Substitutions in a minibinder against spore protease YyaC

The target is spore protease YyaC, or possibly one domain of it: MDFINIEDKTCYYNFYKSFSKHFNELYDYSSDVIIICIGTDRSTGDSLGPIIGYKLKPLLSSKINLYGTLSEPVHAKNINKILNIIYKEYKHPFIIAIDACLGSLKHVGHISIGKGGIKPGAGVSKDLPVVGNMFVTGIVNISGFMEFMLLQNTRLNTVMKMADIITNGMCKALDNIKFSFKERAFD

The starting design is a 67-residue minibinder: NNGGLDDDEARDVRSFIHDFIRRNFRGLTADQINRIIDRLQREYSLRELLEKVGDELTELVRAVLGI

The two are predicted to dock like this:
Amino acid sequence: MDFINIEDKTCYYNFYKSFSKHFNELYDYSSDVIIICIGTDRSTGDSLGPIIGYKLKPLLSSKINLYGTLSEPVHAKNINKILNIIYKEYKHPFIIAIDACLGSLKHVGHISIGKGGIKPGAGVSKDLPVVGNMFVTGIVNISGFMEFMLLQNTRLNTVMKMADIITNGMCKALDNIKFSFKERAFD
Amino acid sequence: NNGGLDDDEARDVRSFIHDFIRRNFRGLTADQINRIIDRLQREYSLRELLEKVGDELTELVRAVLGI
């Protein structure tokens, strides 16, 4: 697990290098790449995922499948349905989960990257699935009492800077990957 | 002027800066982007440009383009 401080002078490059390292170690080249951007625009802190999805969708290859945008968000109420669709549509999905989280004071303003999945919106339901083979999270505020209020009080500028860093690094890292075919009628 | 980057690092960093400009300034050719980077390197090392990636680099590129 890596932490990228958005206040570091080279944070854009640091994110790109860390994301590329994790993706290249985990991706098996036979899987369909799926990006799931988790969150809603109901609070500034929870909007990180949908903002990233909004920024990524027009920039990514049509071979990369993205769920979670400002207009069509992925959240606790629909994540199970979205996952069911993905596992029916793709034989071998490689899922990159993107979400905002709350964390320790020393990690506020950091982007974390790691292996494995995340639980979306942990404060809403205990029965939510673990999502992803790889994750990217923005630690947008301190964790603590009244977390809904902490998400509302998160600065939009922080969220937008995280979104810009993540979008630019992911687009660069994903530009040159070899994609497996979706099933074709005459292959 | 690489600002202390070795040749491999400099190539990787330049590629990253090139891609950043391409994504944030639609309609530029690869040759145009290379000329913008060369122009900026008259005043900035490659490491300094890397440290400006984001809003600062965007504004520098806008100044070169006159927009």

The site is mostly helical. It joins the target's Y12, Y13, Y16 and K17 to P58, L59 and a stretch bearing D164, N168, C171, K172 and D175, with K9 and T10 in a neighboring loop. The binder meets it mainly through helix 1, helped by helix 3 and the following loop. Every structure and outcome here is computed rather than measured. Each design is made from the template, meaning the best design so far.

1. What happens with F16->K and G54->K together? Binder F16, in helix 1, rests against target Y12, Y13 and Y16, while loop residue G54 grazes target Y12. The pair is strongly disfavored by the calculation, and the template stays. No reliable binding arrangement emerges. A charge among the tyrosines and crowding at the loop are both plausible causes.

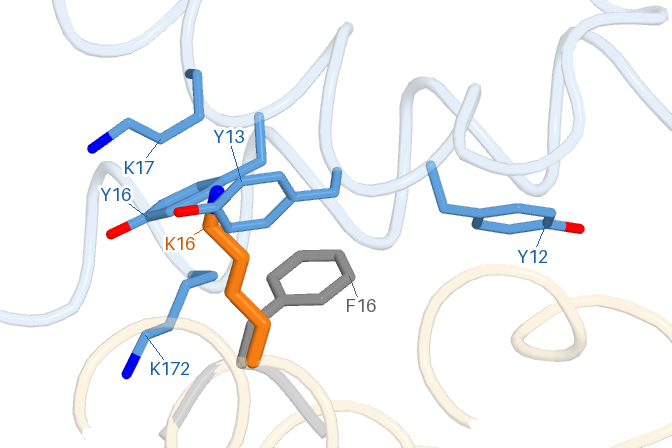
F16->K is laid onto the earlier design's pose near target Y12, Y13, Y16, K17 and K172, with the old side chain gray, the new one orange and target residues blue. Each close-up shows one of several predicted models, with close polar atoms joined by dashes; the discussion ignores those that don't recur across predictions.

2. How does F16->L fare, trading the ring that meets those tyrosines for a smaller hydrophobic group? The calculation disfavors it heavily, so it is dropped. The binder can no longer be placed with confidence, suggesting that this spot needs the ring's size and flat shape as well as its hydrophobicity.

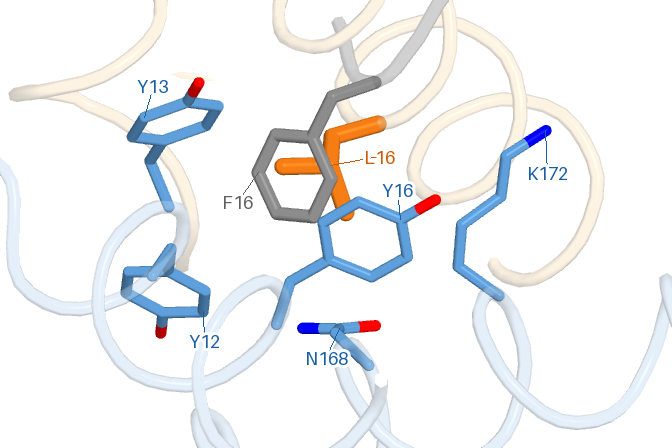
F16->L is shown with target Y12, Y13, Y16, N168 and K172.

3. What comes of combining F20->M and L50->N? Binder F20, in helix 1, lies against target N168, and L50, in helix 3, against target T10 and Y13. This design is disfavored by a wide margin and discarded. Its position on the target is uncertain. The lost ring, the polar amide replacing leucine, or both could be responsible.

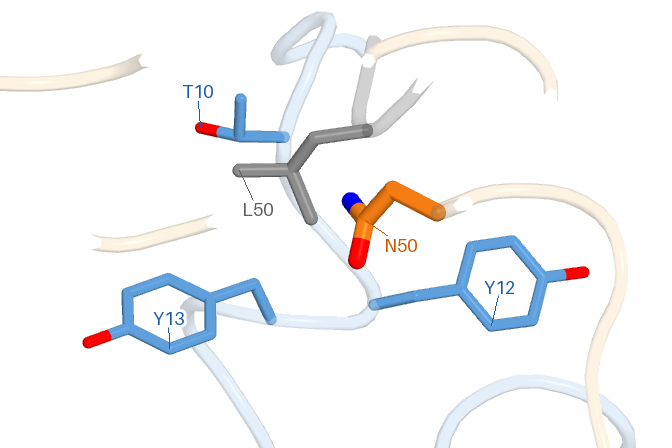
L50->N is shown with target T10, Y12 and Y13.

4. What does R22->V do in helix 1, where the arginine forms a salt bridge with target D175? The calculation has no real preference, and the template keeps R22. Valine makes no lasting target contact, while binder D19 gains a salt bridge with target K172. The original bridge may be dispensable, or the new one may compensate.

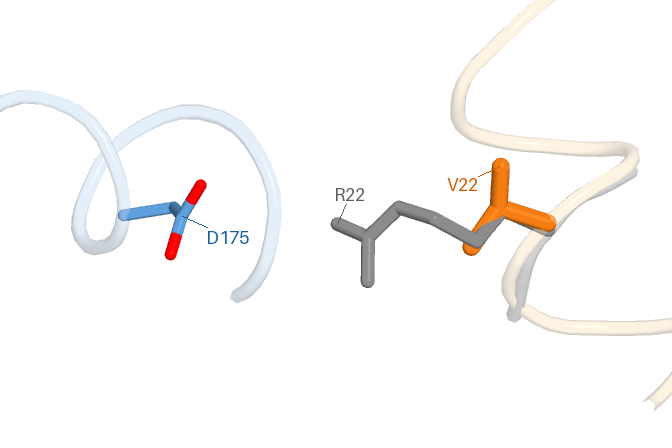
R22->V appears beside target D175.

5. What follows from lengthening two helix 1 side chains with D12->E and N24->Q? Binder D12 touches and hydrogen-bonds to target Y13 and forms a salt bridge with K17; binder N24 only brushes target N168. The pair is favored by the calculation and becomes the template. E12 keeps its predecessor's interactions and also lies along target K17, while Q24 has no consistent partner. Binder D19 gains a salt bridge with target K172, which binder R23 now touches too. Glutamate's longer reach may help, but this design cannot separate the substitutions.

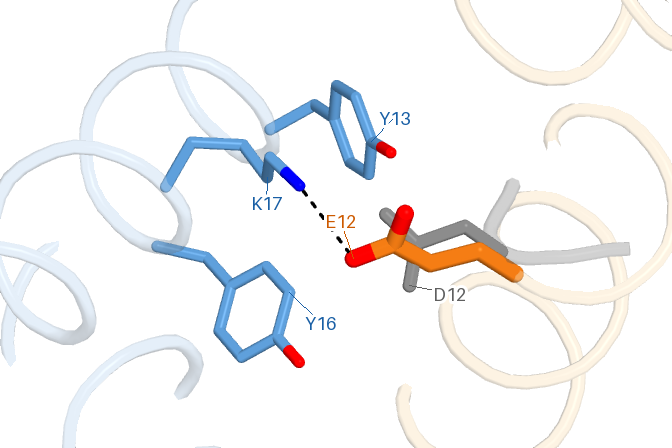
D12->E is shown with target Y13, Y16 and K17.

6. What does a hydroxyl change in F20->Y? In this template, binder F20 makes only glancing contact with target Y12 and N168. The calculation favors the substitution, and it is carried forward. Y20 settles against target N168, and binder F16 reaches target K172. Binder R23 shifts from target K172 to N168, hydrogen-bonding to its backbone. The gain probably reflects a closer fit along helix 1, since no hydrogen bond to the target appears for the hydroxyl itself.

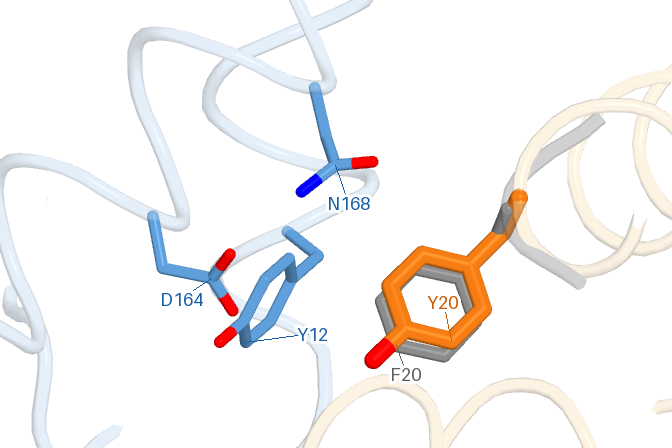
F20->Y is shown with target Y12, D164 and N168.

7. How does the binder's loop respond to G54->V, at the glycine that skims target Y12? The design is sharply disfavored by the calculation, so G54 stays. No dependable complex is predicted. A branched side chain may not fit here, or the loop may need a backbone shape that glycine adopts more easily.

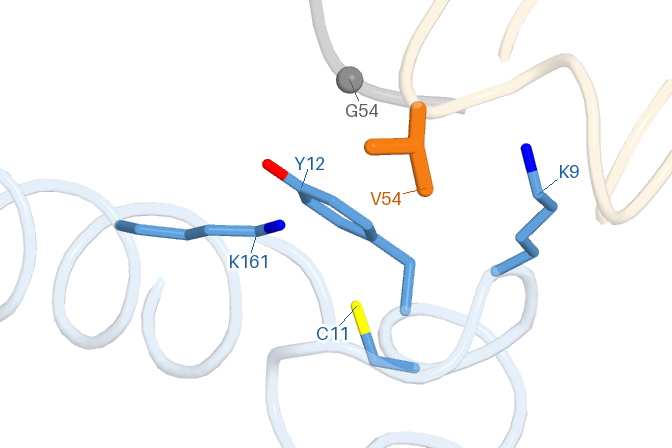
G54->V is drawn with target K9, C11, Y12 and K161.

8. What is the effect of S15->D, where the helix 1 serine hydrogen-bonds to target K172? It is neither favored nor disfavored, and the template is unchanged. Aspartate forms a salt bridge with K172, but binder D19 loses its own, and binder R23 loses its hydrogen bonding to target N168. The acids may simply compete for one lysine.

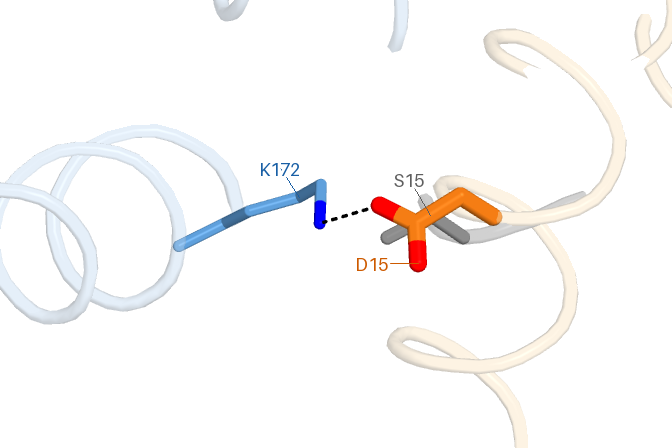
S15->D appears beside target K172.

9. What about F16->Y, now that the binder's phenylalanine contacts target Y12, Y13, Y16 and K172? The calculation strongly disfavors it, and F16 is retained. There is no trustworthy model of the new contacts. Because the ring survives, the hydroxyl is the likely problem, perhaps lacking room or a hydrogen-bond partner.

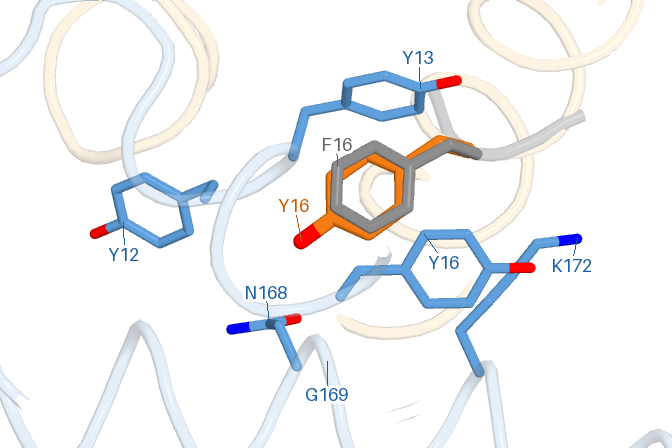
F16->Y is shown with target Y12, Y13, Y16, N168, G169 and K172.

10. What does reversing a charge with E51->K bring? Binder E51, in helix 3, leans on target K9. The substitution is greatly disfavored by the calculation and is not kept. The lysine touches target K9 and T10, and binder Y20 gains target Y12, but binder F16 loses target K172 and binder R23 no longer rests against target N168. Repulsion from K9 may unsettle the wider interface.

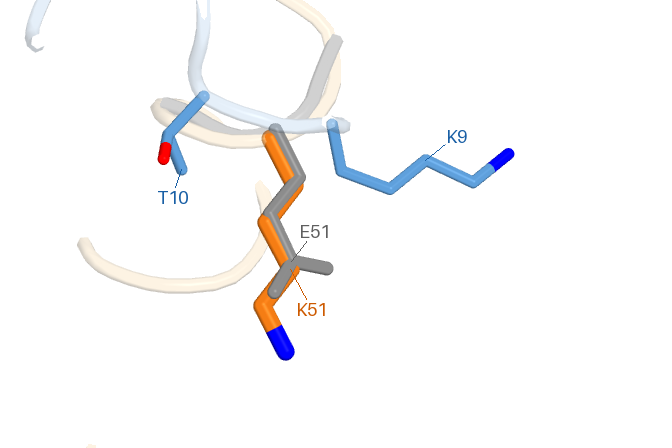
E51->K is drawn with target K9 and T10.

11. What happens when Q24->N restores the starting residue? Binder Q24 now lightly touches target D164 and N168. The calculation disfavors the reversal, so glutamine stays. Asparagine only brushes N168, and binder R23 loses a hydrogen bond to that target residue. Glutamine therefore contributes in this template, possibly by helping to position its neighbor, though its own faint contacts explain little.

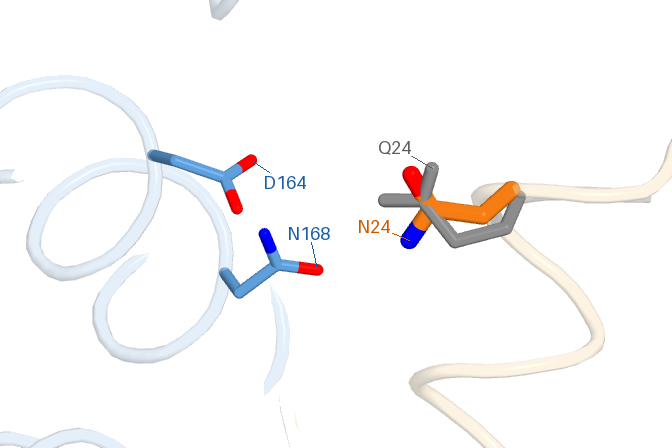
Q24->N is shown with target D164 and N168.

12. How do F16->Y and E51->Q behave together? Binder F16 sits against target Y12, Y13, Y16 and K172, and binder E51 against target K9. The combination is heavily disfavored, leaving the template as it is. The calculation finds no convincing placement. F16->Y has the same effect alone, so little can be learned about neutralizing E51.

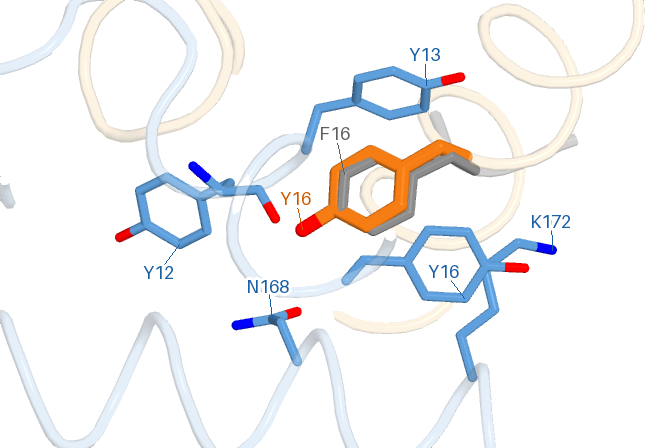
F16->Y is drawn with target Y12, Y13, Y16, N168 and K172.

13. What does R23->Y do near the end of helix 1? The arginine contacts target N168 and C171 and hydrogen-bonds to the side chain and backbone of N168. This design is favored by the calculation and takes over as the template. Y23 nestles against target L59, N168, C171 and K172, hydrogen-bonding to D175 and to the backbone of C171 and K172. Binder Y20 also gains target Y12, and binder Q24 hydrogen-bonds to target D164. Tyrosine seems to suit this mixed surface, its ring covering nonpolar atoms while its hydroxyl finds polar partners.

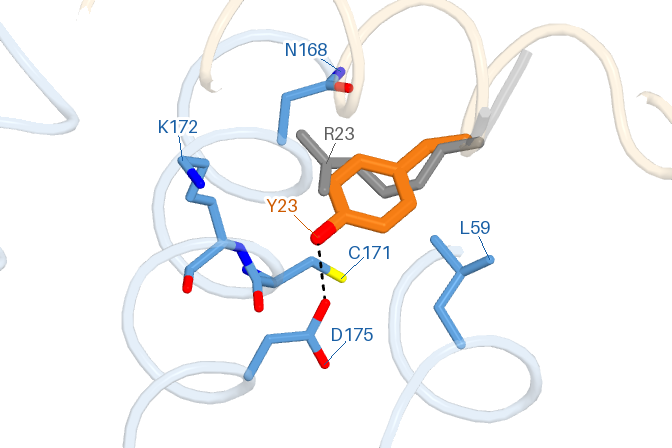
R23->Y is shown with target L59, N168, C171, K172 and D175.

14. How does the longer acid in S15->E compare with serine, which hydrogen-bonds to target K172? The calculation rates them about equally, and S15 remains. Glutamate hardly meets K172, and binder Q24 loses its hydrogen bond to target D164. As with aspartate, extra charge may offer little because binder D19 already pairs with the lysine.

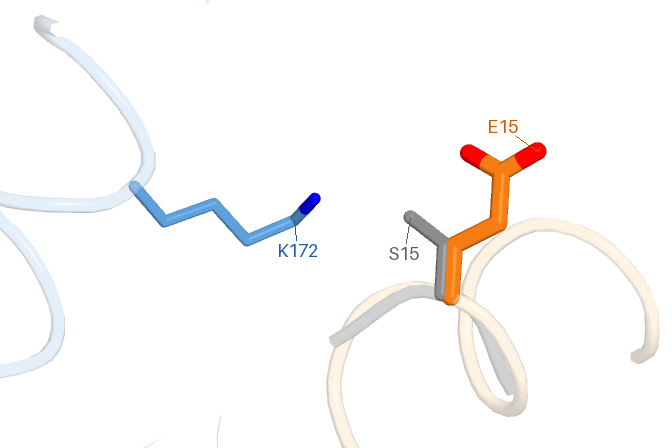
S15->E appears beside target K172.

15. What results from removing a helix 1 charge with D19->Q? Binder D19 rests against target K172 and forms a salt bridge with it, but also lies near the like-charged target D175. The substitution is disfavored by the calculation and left out. Glutamine still touches K172, without the bridge. Binder Y23 loses its packing against K172 and its hydrogen bonds to the target backbone, while binder E12 gains target Y16. The bridge apparently outweighs any repulsion and may help seat Y23.

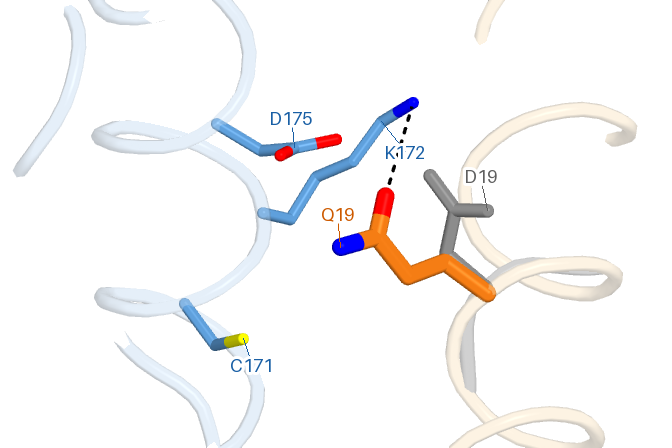
D19->Q is shown with target C171, K172 and D175.

The best overall is design 13, which carries D12->E, F20->Y, R23->Y and N24->Q. The calculation strongly favors it over the start and predicts its interface with confidence.

Its sequence is: NNGGLDDDEAREVRSFIHDYIRYQFRGLTADQINRIIDRLQREYSLRELLEKVGDELTELVRAVLGI

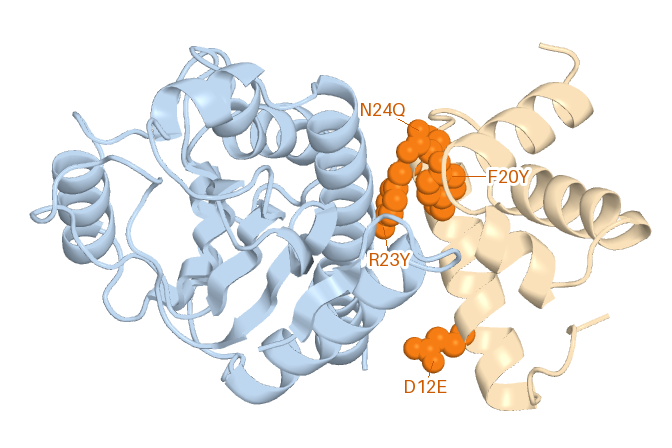
The whole final complex has the target in pale blue and the binder in pale orange, with side chains that differ from the start as orange spheres.

What does this target want from a binder? The predictions favor an aromatic face on helix 1: phenylalanine at 16 against the target's tyrosines, tyrosine at 20 against target Y12 and N168, and tyrosine at 23 between target L59 and the helix bearing C171. Around that face, they favor an acid at 19 for target K172 and glutamine over asparagine at 24, near target D164. Glutamate at 12 pairs with target K17, though its separate benefit is untested. Binder V13, L50, E51 and V53 cover the target's K9 to Y13 region, and binder R26 meets target L59.

Binder positions 15 and 22 accept the substitutions tried, without predicted gain. The predictions argue against leucine or tyrosine at 16, valine in place of G54, lysine at 51 beside target K9, and glutamine in place of D19.